# Editing a minibinder against CarD

Target, the bacterial RNA polymerase-binding transcription factor CarD: MAKKKYDYSPNDFVVYPAHGVGKIVSIETQEVAGFELEMFVIAFEKDKMTLKVPTNKAEEVGMRSLASADVVADCMKTLKGKAKVKKAMWSRRAQEYEQKINSGDLIAIAEVVRDLHRADDQREQSYSERQLYEAALERLTREFAAVGNGNETDAGNEITDTLQSRASAA

Starting design, an 84-residue minibinder: MKKSNKENKKFAKKLVKFLIKAYKKGKLKDDIDLQIFGLALEVVKEANKNGIELKVKGDTIIMRDKDDPDEKDAIYIPKKFYRQ

Predicted structure:
């Protein structure tokens, strides 16, 4: 215990880039071929998934604590901005969106939500575009909720209200 | 019928071959990444034996039991082990 220095403890919320917000359940040791391998055990509740990652690999994989309130505020500013949709082919744009969604960078994820959001009076999204938008929105909503009061509905409403109040609603 | 079941088995076979090669070279004792890969190989072998579905997402292998699809286990695998 005293000789282990972890940035994370059981019950901490963390963000794993490819999977989003999870919670440290435990730190466990597993023996492999006579060697002890120490692992964070991370639960992703909504995905009903438990991930094991070696404690000495957490930084390398880009795992982090929840965003600060300042970063959340910066995300809200990003959402208010005008959508910036490139003219590249959908397949290239989709690849860039997917990279941002799985980056662990909350500002980058907010940009995807901003750029893919469609107001009620705009052209309907394709299936693949809707899937990316919903994935990005889910990432943002889950982390906003975890930073705040834990209520995903309140966080989702705040994000949606912000998107509806921006220039595209004019 | 099955979208990616053959791809999962193909991926698992590639992992098994790669790990056996590393084991024969004695690298498991000297490299923590190879130890993690060895653990993942044991998981993949057990999954194939018991019909557990495997899916790769980013740097993780996700395992889903066909008899209990509501619970998934996942393990970190360094990207260098499955891009070759």
């Amino acid at each position: 215990m005293a000789k282990k220095k972890y940035d994370y403890s059981p019950n901490d919320f963390v963000v794993y880039p490819a999977h989003g917000v999870g919670k440290i359940v435990s730190i466990e040791t597993q023996e492999v071929a006579g060697f002890e391998l120490e692992m964070f055990v991370i639960a992703f509740e909504k995905d009903k998934m438990t991930l094991k990652v070696p404690t000495n690999k957490a930084e390398e994989v880009g795992m982090r604590s929840l965003a600060s309130a300042d970063v959340v505020a910066d995300c809200m500013k990003t959402l208010k901005g005008k959508a910036k949709v490139k003219k590249a082919m959908w397949s290239r744009r989709a690849q860039e969106y997917e990279q941002k969604i799985n980056s662990g960078d909350l500002i980058a994820i907010a940009e995807v939500v901003r750029d893919l959001h469609r107001a009620d009076d705009q052209r309907e999204q394709s299936y693949s575009e809707r899937q990316l938008y919903e994935a990005a929105l889910e990432r943002l909503t889950r982390e906003f909720a975890a930073v705040g009061n834990g209520n995903e509905t309140d966080a989702g409403n705040e994000i949606t209200d912000t998107l509806q109040s921006r220039a595209s609603a004019a | 019928m099955k979208k990616s079941n053959k791809e999962n088995k193909k991926f698992a076979k590639k992992l098994v071959k790669f790990l056996i090669k590393a084991y024969k070279k004695g690298k498991l004792k000297d490299d923590i990444d190879l130890q993690i890969f060895g653990l993942a190989l044991e998981v993949v072998k057990e999954a194939n034996k018991n019909g557990i579905e495997l899916k790769v997402k980013g740097d993780t292998i996700i395992m889903r039991d066909k008899d209990d699809p509501d619970e998934k286990d996942a393990i970190y695998i360094p990207k260098k082990f499955y891009r070759q």

The site lay on CarD's strands and a neighbouring helical stretch. The binder's third strand paired with the target backbone between Lys48 and Lys52, its second helix lay over target Val32, Phe35, Pro54 and Lys57, and its first two strands and their connecting loop reached target Tyr16 and His19. All structures and binding outcomes here were computed, not measured.

## Trial 1: K29A

K29A left predicted affinity essentially unchanged, and the starting design remained the current lead. The binder's loop lysine had no consistent contact with CarD, and alanine only grazed target Phe35, so little seemed to depend on this side chain.

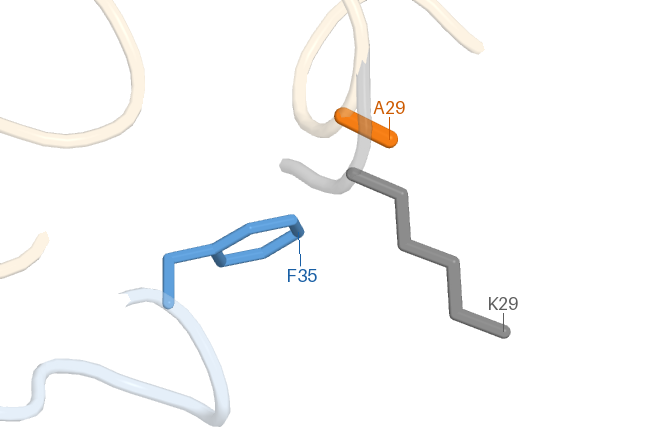
K29A near target Phe35, with the old side chain in gray, the new one in orange and target residues in blue. Dashes in these pictures mark polar contacts in a single prediction; the discussion ignores those that don't recur across predictions.

## Trial 2: L39N

The predicted effect of L39N was neutral, and it was not kept. Leucine, in the binder's second helix, rested against target Val32. Asparagine preserved that contact, suggesting that the spot could accommodate an uncharged polar group.

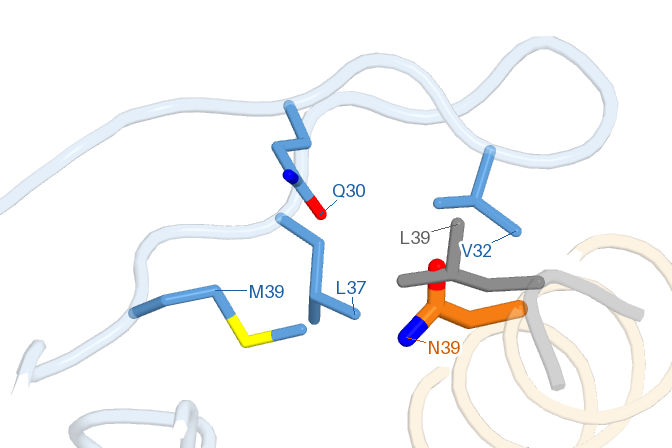
L39N with target Gln30, Val32, Leu37 and Met39.

## Trial 3: D73Q

D73Q was predicted to improve binding and became the current lead. Both aspartate and glutamine, on the binder's third strand, only brushed target Thr50, so the contacts did not explain the gain. Glutamine generally suits a strand better, which may have steadied the pairing.

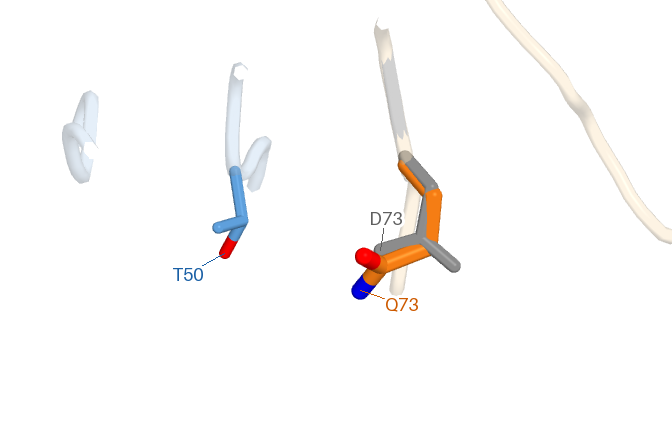
D73Q beside target Thr50.

## Trial 4: I32T

With I32T, predicted affinity rose, and the edit was carried forward. Isoleucine in the binder's second helix touched target Leu37, Asn56 and Lys57. Threonine traded Leu37 for Pro54 and added a hydrogen bond to Asn56. Its small branched shape and hydroxyl probably suited this partly polar patch.

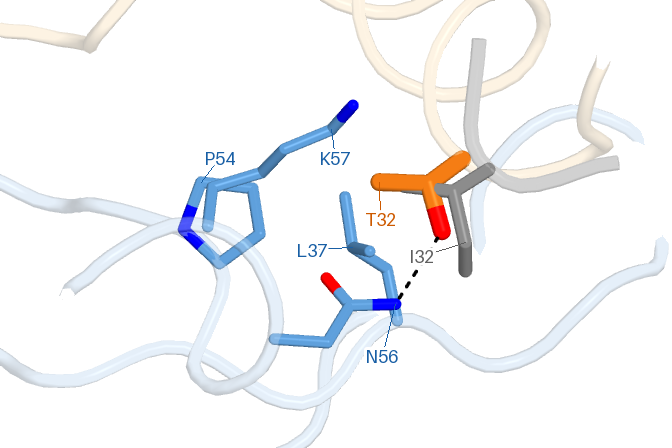
I32T among target Leu37, Pro54, Asn56 and Lys57.

## Trial 5: L39E

The L39E variant was expected to be a weaker binder and was dropped. The binder's leucine lay against target Val32 and Met39, whereas glutamate made only glancing contact with target Gln30 and Val32. Since asparagine had been tolerated, the likely cost was a charge beside hydrophobic side chains.

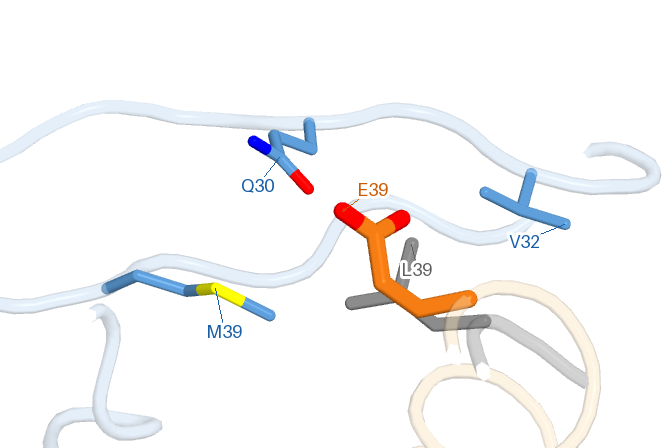
L39E with target Gln30, Val32 and Met39.

## Trial 6: D59I

D59I was predicted to impair binding severely, so the current lead stood. The binder's loop aspartate had leaned on target Tyr16 and hydrogen-bonded to it. With isoleucine, the binder could not be placed reliably. Isoleucine cannot make that side-chain bond and may also have fitted the loop poorly.

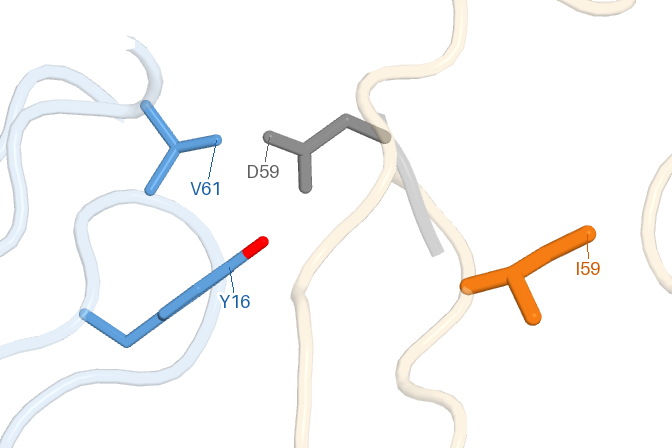
D59I overlaid on the earlier design's pose, with target Tyr16 and Val61.

## Trial 7: T32E

Predicted affinity fell with T32E, and the binder kept Thr32. Glutamate formed a salt bridge with target Lys57 and still touched target Asn56, but lost the hydrogen bond to it and the contact with target Pro54. The ion pair apparently could not replace threonine's close fit.

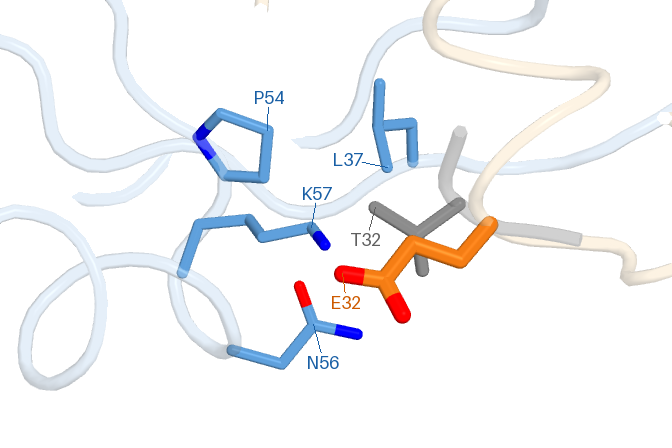
T32E among target Leu37, Pro54, Asn56 and Lys57.

## Trial 8: K80R

K80R had a positive predicted effect and joined the current lead. The binder's loop lysine had no lasting partner. Arginine formed a salt bridge with target Glu60, and binder Tyr76 gained a hydrogen bond to the same glutamate. These links seemed to outweigh arginine's approach to the like-charged target Lys57.

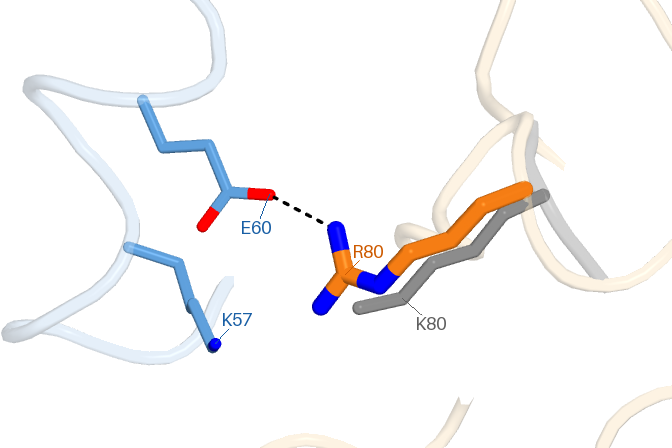
K80R near target Lys57 and Glu60.

## Trial 9: I36F

The I36F variant was expected to be a much weaker binder and was discarded. Isoleucine in the binder's second helix sat against target Pro54 and Lys57, while phenylalanine met target Leu37 and Pro54.

Binder Asp30 also lost its salt bridge to target Lys57, binder Gln35 its hydrogen bond to the target Glu36 backbone, and binder Tyr76 its bond to target Glu60. Such scattered losses suggested that the ring had shifted the interface.

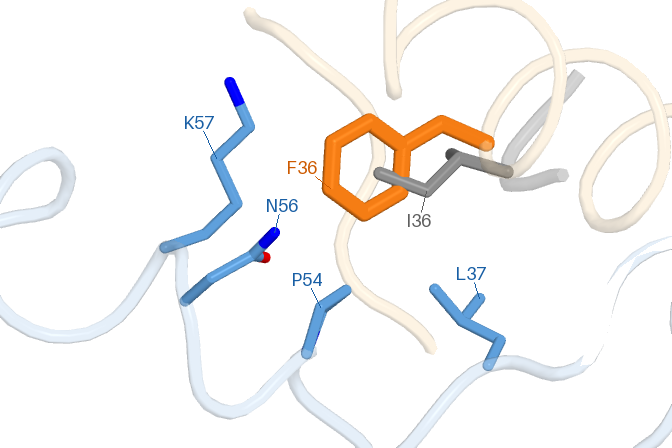
I36F among target Leu37, Pro54, Asn56 and Lys57.

## Trial 10: Y76R

Y76R sent predicted affinity sharply down and was not kept. Tyrosine, on the binder's third strand, had paired with the target Lys52 backbone, hydrogen-bonded to target Glu60 and nestled among target Val53, Pro54, Lys57 and Val61. The arginine variant had no dependable modelled position. A flexible, charged chain was probably a poor substitute for a ring in this largely hydrophobic spot.

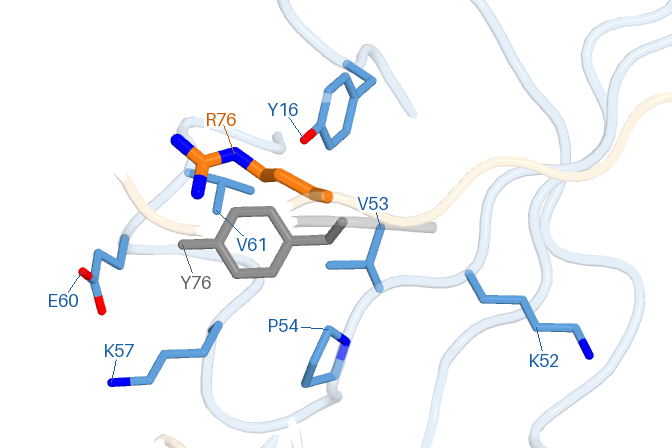
Y76R with target Tyr16, Lys52, Val53, Pro54, Lys57, Glu60 and Val61.

## Trial 11: T60S and I61L

Together, T60S and I61L were predicted to improve binding, and both entered the current lead. On the binder's second strand, serine kept threonine's hydrogen bond to target His19 but gave up its contact with target Leu51. Neither side chain at binder position 61 steadily touched CarD. The contacts did not account for the gain, and neither edit could be credited alone.

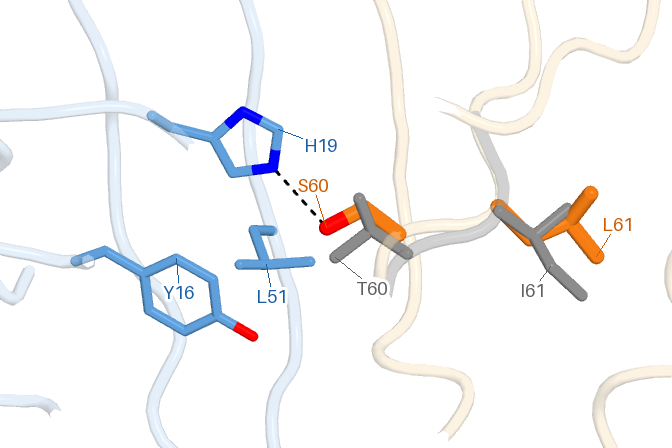
T60S and I61L, with target Tyr16, His19 and Leu51.

## Trial 12: I36H and R80H

The predicted effect of I36H with R80H was strongly negative, and both were dropped. Like phenylalanine, binder His36 touched target Leu37 and Pro54 but left Lys57. Binder His80 lost arginine's salt bridge to target Glu60, and binder Tyr76 lost its bond to that residue too. Either edit could have contributed.

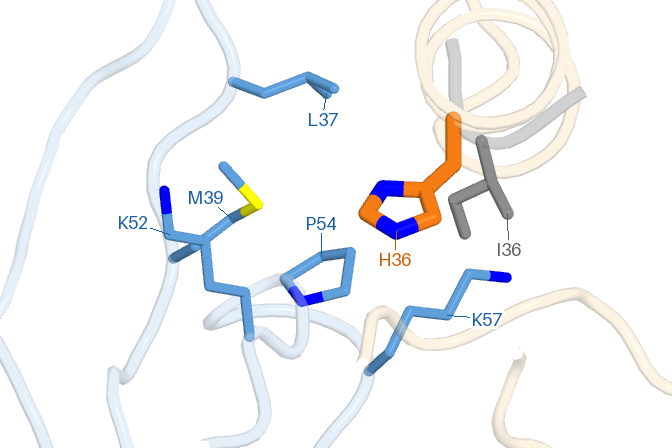
I36H among target Leu37, Met39, Lys52, Pro54 and Lys57.

## Trial 13: L41I

L41I made no real difference to predicted binding, and the current lead stayed. Although in the binder's second helix, neither leucine nor isoleucine regularly contacted CarD, consistent with a harmless swap between similar side chains.

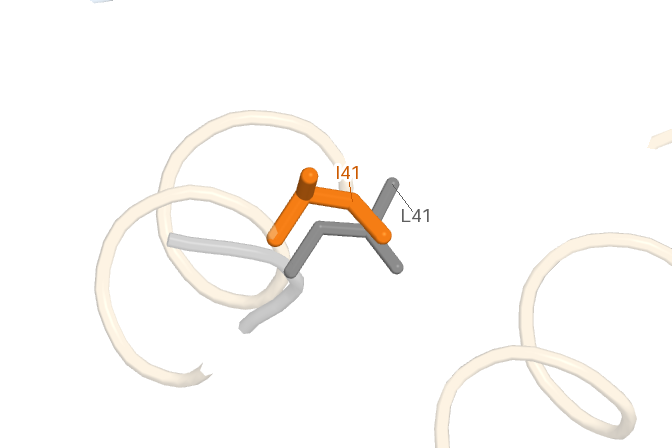
L41I, with no target residue close enough to draw.

## Trial 14: I36H and E71Q

I36H with E71Q was expected to give a weaker binder and was set aside. Binder His36 kept target Pro54 but again lost Lys57, while binder Leu39 gained contact with target Leu37. At binder loop position 71, glutamate and glutamine both merely skimmed target Lys48. Histidine was the likelier cause, though it was never tested alone.

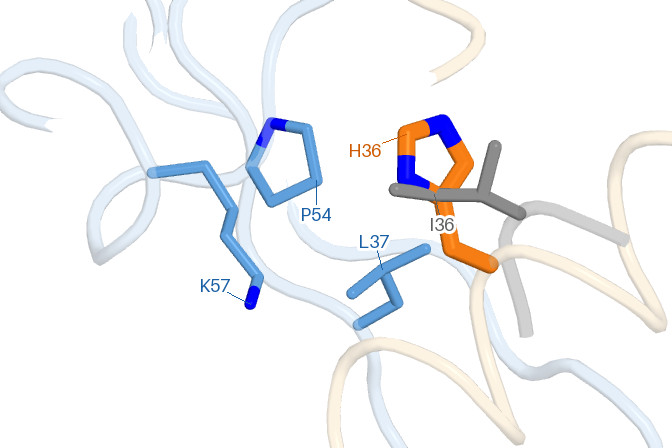
I36H with target Leu37, Pro54 and Lys57.

## Trial 15: T32P and S60I

Predicted affinity fell steeply with T32P and S60I, and neither was kept. Binder Pro32 lost threonine's contacts with target Pro54, Asn56 and Lys57. Binder Ile60 lay against target His19, Met49 and Leu51 but lacked serine's hydrogen bond to His19.

Binder Leu39 and Ile75 gained contacts, while binder Asp30 and Tyr76 lost their polar links to target Lys57 and Glu60. The added packing apparently did not compensate, but the two edits' shares could not be separated.

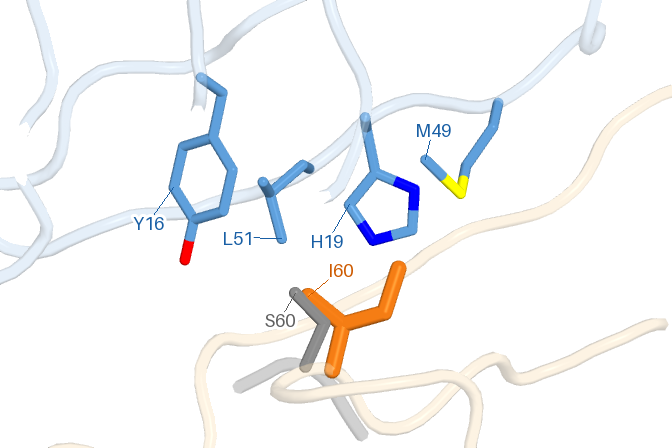
S60I among target Tyr16, His19, Met49 and Leu51.

## Trial 16: Q35R

Q35R left predicted binding about level and was not adopted. Glutamine in the binder's second helix touched target Leu37. Arginine kept that contact, reached target Phe35 and hydrogen-bonded to the target Glu36 backbone. Ordering a long, flexible chain may have offset the benefit.

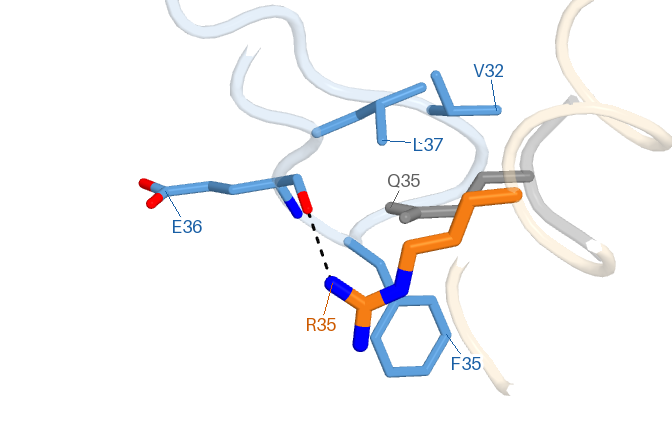
Q35R with target Val32, Phe35, Glu36 and Leu37.

## Trial 17: L39A

The L39A variant was expected to bind about as well as the current lead, which was retained. Binder Ala39 still touched target Val32 but no longer reached target Met39. This suggested that leucine's bulk was dispensable and that glutamate's earlier cost came from its charge.

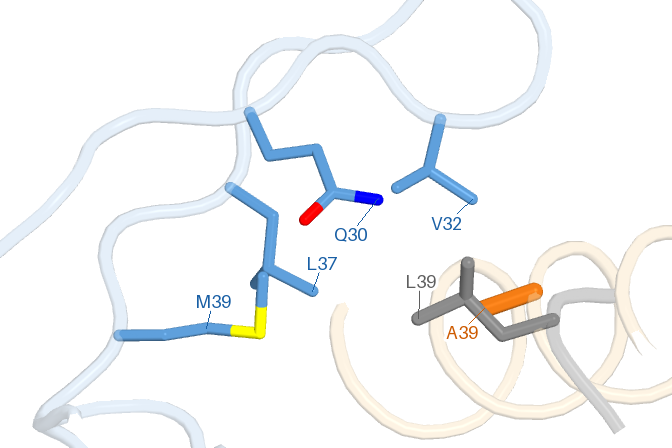
L39A with target Gln30, Val32, Leu37 and Met39.

## Trial 18: D70Y and I75D

D70Y with I75D was predicted to impair binding greatly, and both were discarded. Binder Asp70, in a loop, had only grazed target Lys48, as binder Ile75 had target Leu51 and Lys52. No trustworthy placement emerged for the variant, which those light contacts did not explain. Aspartate may have destabilized the binder's pairing strand, but the edits were not tested separately.

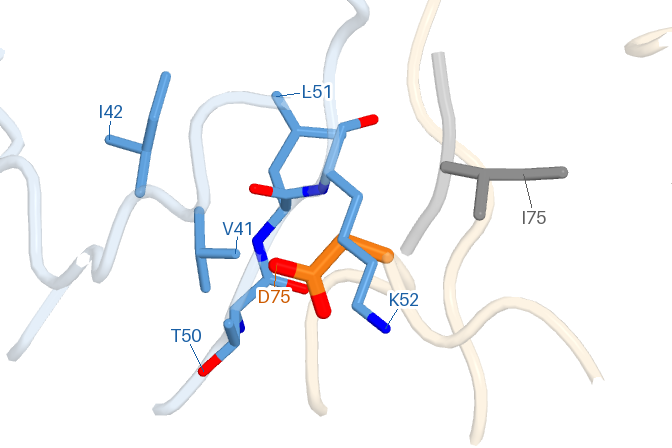
I75D overlaid on the earlier design's pose, with target Val41, Ile42, Thr50, Leu51 and Lys52.

## The resulting design

The best design came from trial 11 and carried I32T, T60S, I61L, D73Q and K80R. It was expected to be a much stronger binder than the starting design, and its interface was modelled with confidence.

Final sequence: MKKSNKENKKFAKKLVKFLIKAYKKGKLKDDTDLQIFGLALEVVKEANKNGIELKVKGDSLIMRDKDDPDEKQAIYIPKRFYRQ

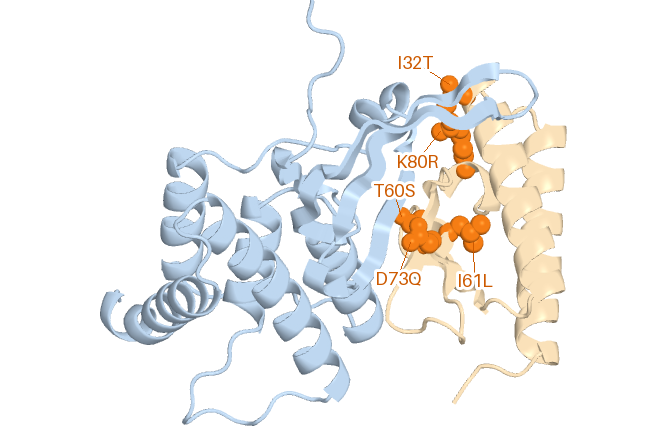
The final complex, with CarD in pale blue, the binder in pale orange and side chains that differ from the start as orange spheres.

## What CarD wants from a binder

The predictions favored a strand paired with target Lys48, Thr50 and Lys52 through the backbone of binder Lys72, Ala74 and Tyr76. Along it, they favored glutamine over aspartate at binder position 73 and tyrosine's ring against target Val53, Pro54, Lys57 and Val61. Nearby, binder Asp59 and Ser60 supplied small hydrogen-bonding side chains for target Tyr16 and His19.

Around the target's helical stretch, the predictions favored threonine at binder position 32 for target Asn56, a branched aliphatic residue at 36 for target Pro54 and Lys57, and arginine at 80 for target Glu60. Binder Asp30 and Asp33 complemented target Lys57. Binder positions 29, 35 and 41 tolerated the swaps tried, and 39 accepted both uncharged replacements.

The predictions disfavored rings at binder position 36, glutamate at 32 or 39, isoleucine at 59 and arginine at 76. Proline at 32, isoleucine at 60, histidine at 80, tyrosine at 70 and aspartate at 75 also warranted caution, though each was seen only alongside another edit.